Interviewer: The target is a DUF433 domain-containing protein from Halomonas zhuhanensis.

Target sequence: MHGTCFNRVTFDPSIYNGKACIKNSQVPISTIVRKLASGSSAEQLLADNPYLEDKDILQALEYAAVCVTEIDRRRQGTDLT

Starting minibinder: PSPEEEIEELLRAMEERFAGSPEAARLAREFRREIRRALREARRRGLTSNREMMREIYKVIERFMPRLSKLDSDDSNVFTPYLAEVGQVFA

Backbone model:
């Protein structure tokens, strides 16, 4: 029964126009990914966002990875006619 | 492509993606039916703005999010971003 991996992710149309965010912090997953890519450490991210937890960062990265994988999968299946 | 065409393409892609997974396939078919019903009801009520249409779609998504816990974690993980994509069509 407890198989849901993205239980920390939410999409609420009143919050950042429905962007995927971390539930308790309302931080967009894209913001987390961009900050890490620009050189912020996970420790800095947690310090800057007091409602954010280690598991939130992990789940944000896992979510982003699934999104990229599924986009790639659909492109490989695209009809070329 | 129109937002309605984009939604139909995503719904079809979901059903195809889960064709080998009976529980997820069933959930994807239910989701498609509920989204199509919500869009018809929104049109019947005269809702015309993208924001209004988006809110109606997110009501369906909210009902489906807890049901993902009944899928295995691989299917639940793949299902979740599809729901997010459908919710963003009118954004």
């Amino acid at each position: 029964m407890h198989g849901t991996c993205f239980n920390r992710v939410t999409f609420d149309p009143s919050i950042y126009n429905g962007k995927a965010c971390i539930k308790n912090s309302q931080v967009p997953i894209s913001t987390i990914v961009r900050k890490l890519a620009s050189g912020s450490s996970a420790e800095q991210l947690l310090a800057d966002n007091p409602y954010l937890e280690d598991k939130d960062i992990l789940q944000a990265l896992e979510y982003a990875a699934v999104c990229v994988t599924e986009i790639d999968r659909r492109r490989q299946g695209t009809d070329l006619t | 492509p129109s937002p309605e065409e984009e939604i139909e393409e995503l719904l079809r892609a979901m059903e195809e993606r889960f064709a080998g997974s009976p529980e997820a396939a069933r959930l994807a078919r239910e989701f498609r039916r509920e989204i199509r019903r919500a869009l018809r009801e929104a049109r019947r009520r005269g809702l015309t703005s993208n924001r209004e249409m988006m809110r109606e779609i997110y009501k369906v998504i909210e009902r489906f999010m807890p049901r993902l816990s009944k899928l295995d974690s691989d299917d639940s993980n793949v299902f979740t971003p599809y729901l997010a994509e459908v919710g963003q069509v009118f954004a």

Designer: All structures and effects on binding here are computed predictions, plausible but unmeasured.

Interviewer: The first step is Met65→Gln + Pro81→Val. Binder Met65, in helix 3, touches target Phe11, and Pro81, in helix 4, meets target Tyr63, Val66 and Cys67. Is binding lower or higher afterward?

Designer: Much higher, by prediction, so this becomes the parent sequence. Both replacements keep those partners. Valine may suit that hydrophobic patch while restoring the backbone hydrogen bond proline denies a helix, but either mutation could be responsible.

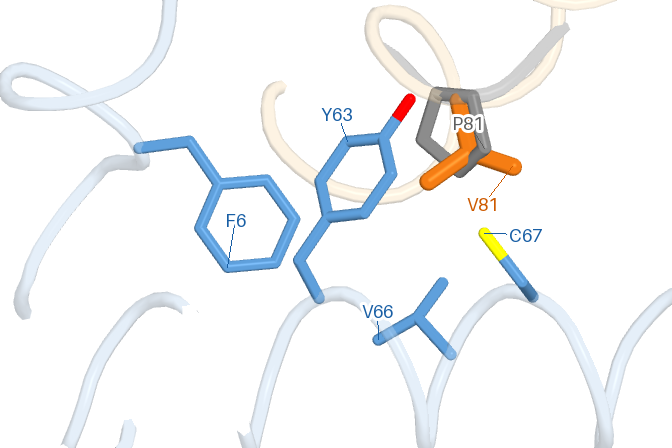
Pro81→Val beside target Phe6, Tyr63, Val66 and Cys67, with the old side chain gray, the new orange and target residues blue. Dashes in these pictures mark polar contacts in a single prediction; only those that persist from model to model count as bonds in the text.

Interviewer: Glu23→Ala + Phe90→Leu changes helix 2 and loop residues without lasting target contacts. How would binding shift?

Designer: It would probably not shift, and the parent sequence stays. Neither replacement engages the target.

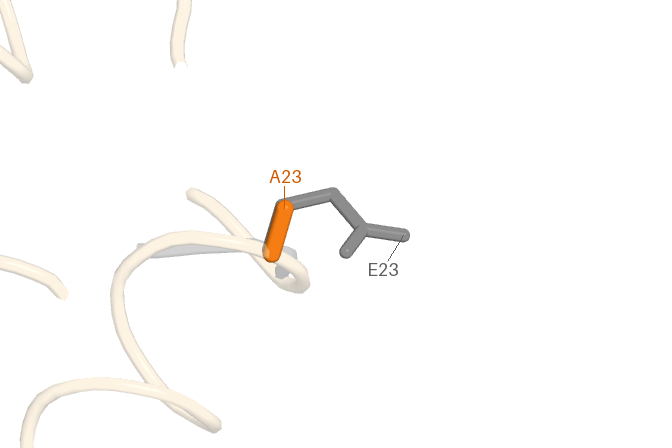
Glu23→Ala, with no target residue near enough to draw.

Interviewer: Take Arg17→His + Asn77→Ser. In helix 1, Arg17 forms a salt bridge with target Glu70, near target Arg73. In helix 4, Asn77 hydrogen-bonds to the target backbone at Thr4 and Phe6. Tighter or looser?

Designer: Far looser in the prediction, so both are dropped. Histidine hydrogen-bonds to target Glu70 and Arg73, while serine keeps the Thr4 bond and still touches Phe6. Losing the salt bridge may matter, though the two mutations cannot be separated.

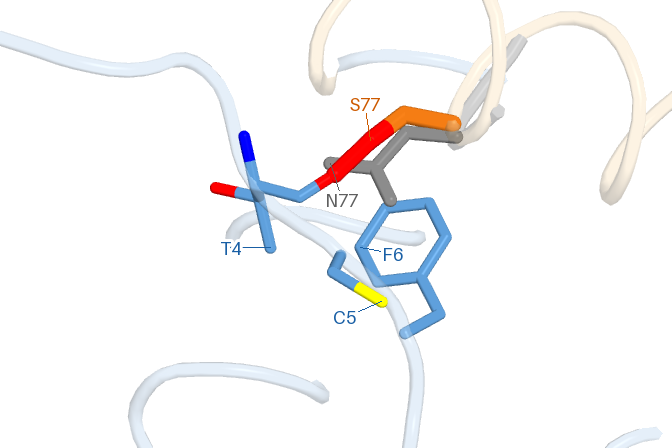
Asn77→Ser beside target Thr4, Cys5 and Phe6.

Interviewer: In helix 4, Asp74 has no stable partner, while Tyr82 hydrogen-bonds to target Glu70 and Arg74. Is binding lower or higher after Asp74→Val + Tyr82→Leu?

Designer: Predicted binding is essentially the same, and neither is kept. Valine finds no partner and leucine only grazes target Arg74, suggesting the tyrosine's hydrogen bonds are dispensable.

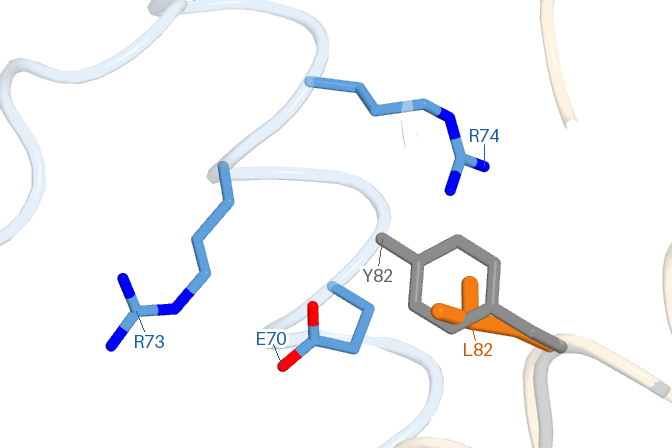
Tyr82→Leu beside target Glu70, Arg73 and Arg74.

Interviewer: Helix 3's Tyr58 rests on target Phe11 and Pro13. Helix 4's Val78 and Gln88 touch target Glu70 and Gly18, respectively. What would Tyr58→Val + Val78→Ile + Gln88→Asp do to binding?

Designer: It would likely weaken greatly, so the parent sequence stands. Valine touches target Pro13 and Gly18 but misses Phe11, isoleucine retains Glu70, and aspartate disengages. Lost aromatic packing is one plausible cause.

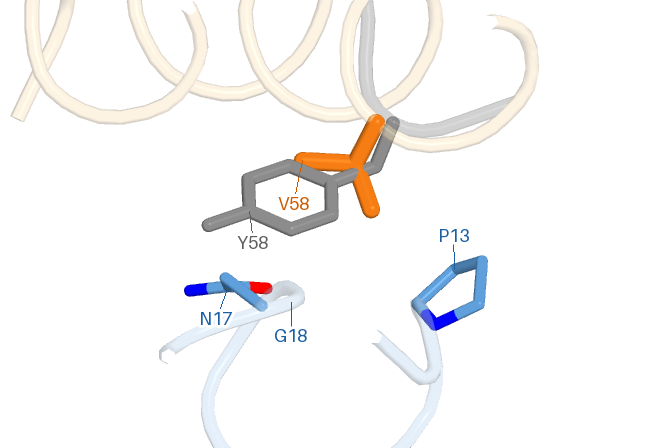
Tyr58→Val near target Pro13, Asn17 and Gly18, with the old binder overlaid on the new pose.

Interviewer: Next is Glu9→Asp + Asp74→Met + Gln88→Arg, in helices 1 and 4. Only Gln88 touches the target, at Gly18. Does this bind more tightly or more loosely?

Designer: It is expected to bind about as well, and is not adopted. Only the arginine engages, hydrogen-bonding to target Asn17's backbone and lying against Gly18 and Lys19. Extra contacts need not bring a gain.

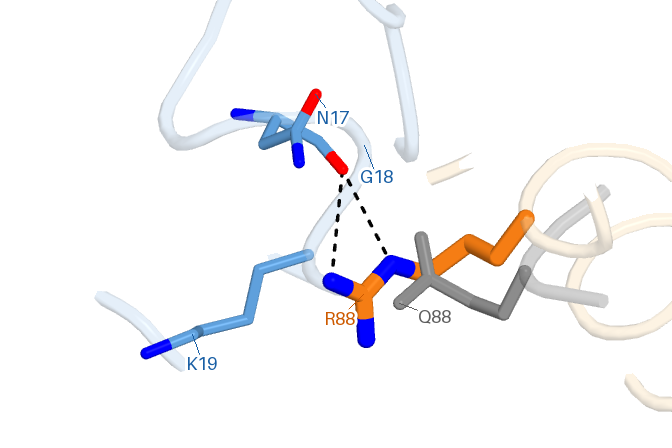
Gln88→Arg beside target Asn17, Gly18 and Lys19.

Interviewer: Helix 1's Met14 and Phe18 lack steady target contacts, while helix 4's Ala84 sits against target Phe11. Is binding lower or higher after Met14→Leu + Phe18→Leu + Ala84→Gly?

Designer: Higher, as modelled, and all three join the parent sequence. The leucines stay off the target, and glycine just brushes target Phe11 and Tyr63. Binder Gln65 gains a hydrogen bond to target Val9's backbone, and binder Thr80 gains contact with Phe11 as binder Ile61 loses it. The helices may settle differently, but no single mutation earns the credit.

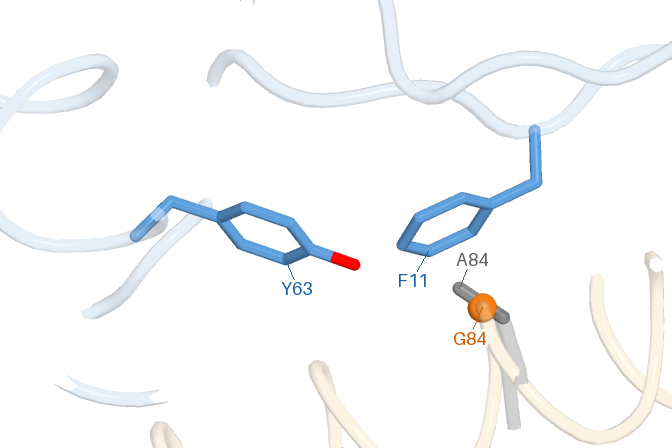
Ala84→Gly beside target Phe11 and Tyr63.

Interviewer: In helix 3, Arg51 hydrogen-bonds to target Pro13 and Asn17, and Leu68 skims target Cys5. Binder Tyr82 meets target Glu70 and Arg74. How would binding respond to Arg51→Gln + Leu68→Phe + Tyr82→Trp?

Designer: It would likely fall sharply, so these are discarded. Glutamine scarcely reaches target Pro13 and Ser14, and neither new ring holds a contact. The pose shifts and binder Arg17 loses its salt bridge. Lost hydrogen bonds or added bulk could be responsible.

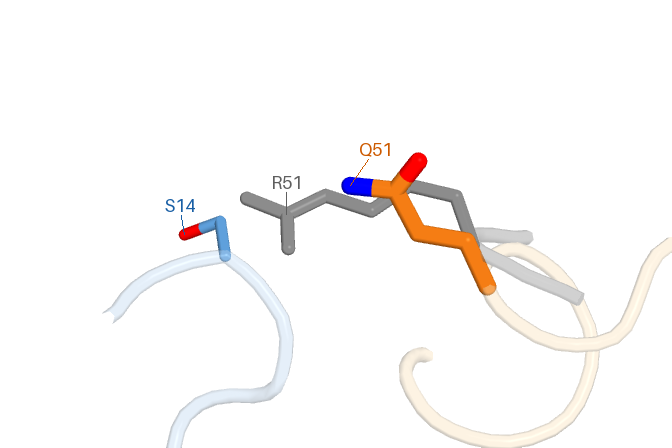
Arg51→Gln near target Ser14, with the old binder overlaid on the new pose.

Interviewer: Asn77→Gln + Gln88→Glu replaces two amides that bond to the target backbone, the first at Phe6, the second at Asn17 and Gly18. Tighter or looser?

Designer: Neither, by prediction, so the parent sequence is unchanged. Glutamine bonds to target Thr4's backbone instead and still touches Phe6. Glutamate loses the bonds and only grazes target Lys19, apparently at little net cost.

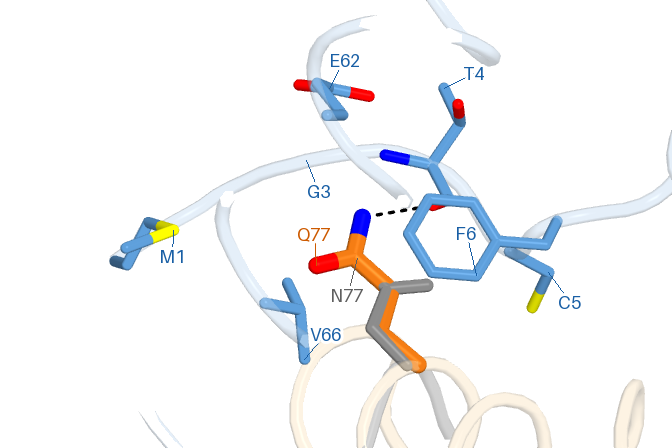
Asn77→Gln among target residues including Thr4, Cys5 and Phe6.

Interviewer: In helix 4, Ser76 touches target Cys5 and Leu83 touches target Phe11. Is binding lower or higher after Ser76→Ala + Leu83→Phe?

Designer: Computed binding is lower, and neither is kept. Both retain their partners, while binder Met54 leaves target Pro13 and contacts around target Gly18 rearrange. Phenylalanine might crowd the site, but the contacts give no clear explanation.

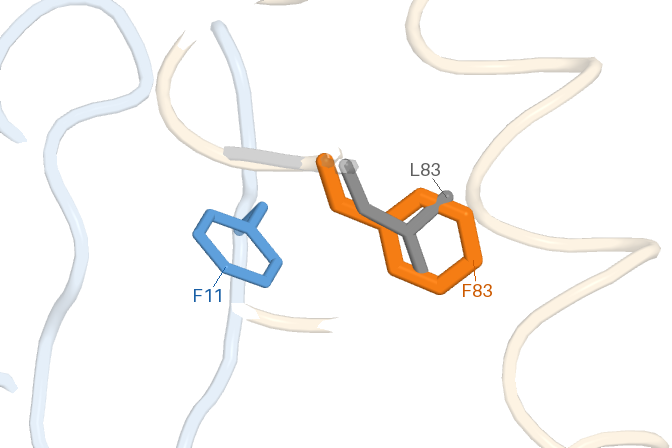
Leu83→Phe beside target Phe11.

Interviewer: Ile57→Val + Glu62→Ala trims two helix 3 residues without regular target contacts. How would binding shift?

Designer: It would probably strengthen, and this becomes the parent sequence. Neither replacement engages the target, but binder Tyr58 gains a hydrogen bond to target Gly18's backbone, and binder Ile61 returns to target Phe11. The benefit looks indirect, perhaps from better seating of helix 3.

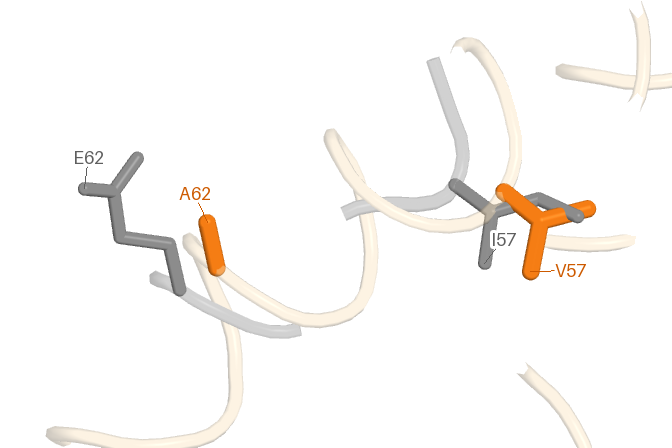
Ile57→Val + Glu62→Ala, with no target residue near enough to draw.

Interviewer: In helix 4, Glu85 forms a salt bridge with target Arg74, and Gln88 bonds to target Asn17's backbone. Does Glu85→Asp + Gln88→Glu bind more tightly or more loosely?

Designer: More loosely, the prediction says, so it is set aside. Aspartate keeps the bridge, while glutamate hardly reaches target Lys19. Since Gln88→Glu is tolerated in its earlier pairing, the shorter acid at 85 is the likelier cause, though unproven.

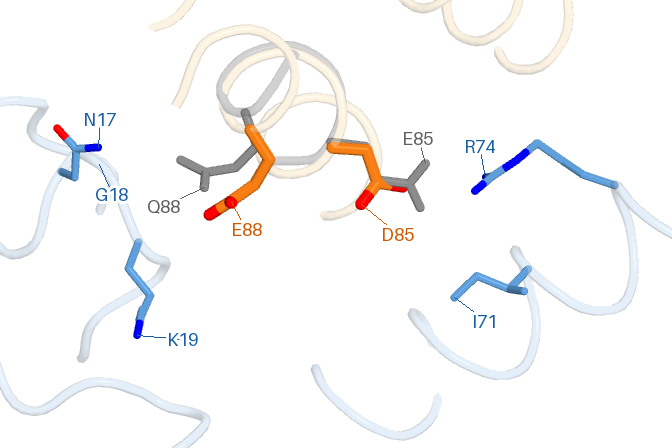
Glu85→Asp + Gln88→Glu near target Asn17, Gly18, Lys19 and Arg74.

Interviewer: Binder Val81 nestles against target Tyr63, Val66 and Cys67, and binder Glu85 pairs with target Arg74. Is binding lower or higher after Val81→Glu + Glu85→Lys?

Designer: It is predicted to be far lower, and both are rejected. The binder cannot be placed reliably, so new contacts are unknown. Burying an acid in a hydrophobic patch and facing arginine with lysine could each hurt.

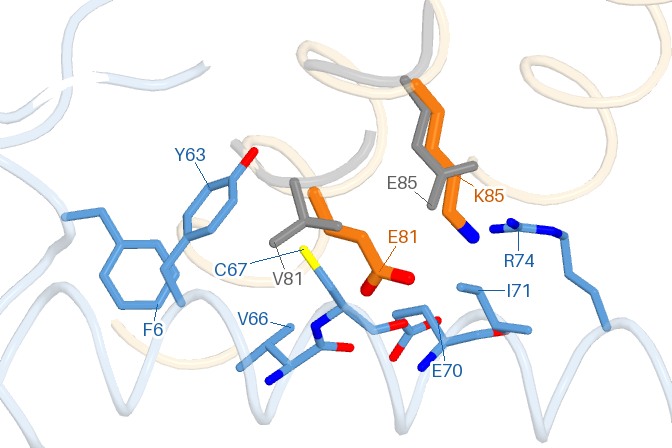
Val81→Glu + Glu85→Lys overlaid on the earlier pose, near target Tyr63, Val66, Cys67 and Arg74.

Interviewer: Consider Arg17→His + Tyr58→Glu + Val81→Tyr. The arginine pairs with target Glu70, the tyrosine covers target Phe11, Pro13 and Gly18, and the valine occupies that same patch. How would binding change?

Designer: It would likely weaken severely, so the parent sequence stays. No trustworthy pose emerges. A lost salt bridge, lost ring packing and an oversized residue at 81 are all possible causes.

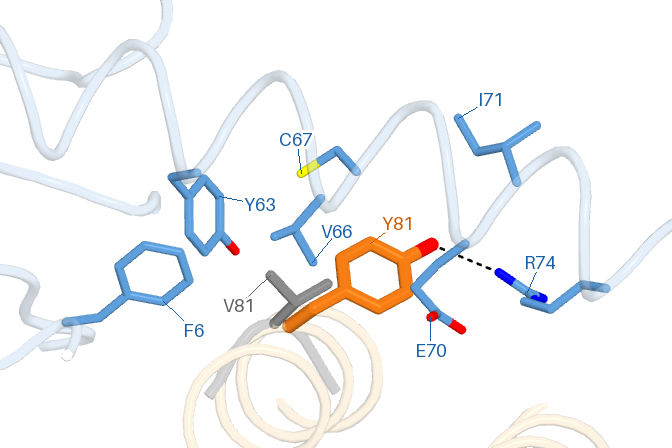
Val81→Tyr among target residues including Phe6, Tyr63, Val66 and Cys67.

Interviewer: Ser69→Pro + Asp72→Ser + Asp74→Arg spans the turn from helix 3 to helix 4. Ser69 brushes target Cys5, Asp72 brushes target His2, and Asp74 has no partner. Tighter or looser?

Designer: Expected binding is about equal, and none is carried forward. No replacement holds a target contact, suggesting these side chains contribute little.

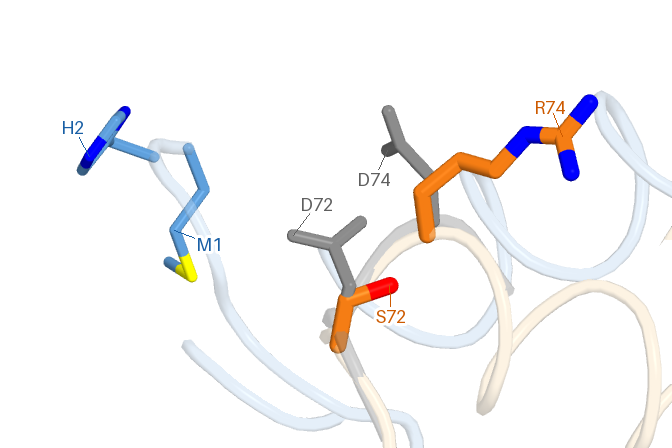
Asp72→Ser + Asp74→Arg near target Met1 and His2.

Interviewer: In helix 4, Ser73 and Gln88 bond to the target backbone at Gly3 and Asn17, and Val78 touches target Glu70. Is binding lower or higher after Ser73→Asp + Val78→Ile + Gln88→Asp?

Designer: Lower in the prediction, so these are dropped. Binder Asp73 lies against target Thr4 and Cys5, isoleucine only skims target Glu70, and binder Asp88 disengages. Both backbone bonds vanish, possibly because charged aspartate side chains cannot donate hydrogen bonds.

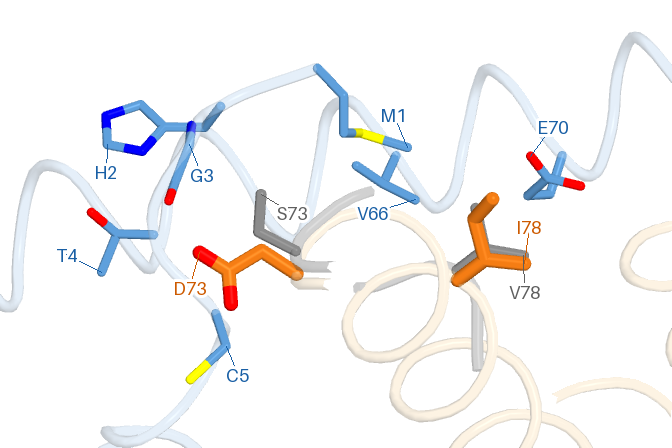
Ser73→Asp + Val78→Ile near target Gly3, Thr4, Cys5 and Glu70.

Interviewer: Which design comes out best?

Designer: The one carrying Met14→Leu + Phe18→Leu + Ile57→Val + Glu62→Ala + Met65→Gln + Pro81→Val + Ala84→Gly. It is predicted to bind far better than the start, with a confidently modelled interface.

Final sequence: PSPEEEIEELLRALEERLAGSPEAARLAREFRREIRRALREARRRGLTSNREMMREVYKVIARFQPRLSKLDSDDSNVFTVYLGEVGQVFA

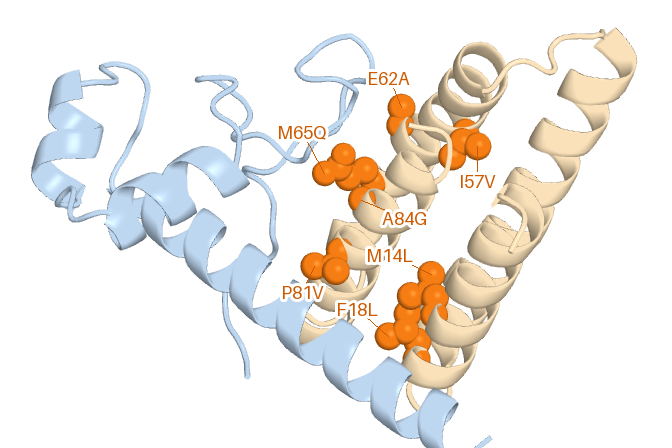
The final complex, with the target pale blue, the binder pale orange and changed side chains as orange spheres.

Interviewer: What does this target want from a binder?

Designer: The predictions favor a hydrophobic center, with compact Val81 against target Tyr63, Val66 and Cys67, and aromatic Tyr58 over target Phe11 and Pro13. Binder Ile61, Gln65 and Thr80 also surround Phe11.

Around that center, they favor long, complementary charges, with Arg17 facing target Glu70 and Glu85 facing target Arg74. Neutral polar side chains at binder positions 65, 73 and 77 hydrogen-bond to the target's loop backbone. Position 88 is more forgiving, and 82 tolerates leucine. Trimming residues with little or no target contact can also help.

They disfavor designs with charge or bulk at 81, no ring at 58, histidine at 17, a shortened or reversed charge at 85, aspartate at 73 or 88, or larger residues at 82 and 83. These mutations all come in combinations, so each individual preference remains an inference.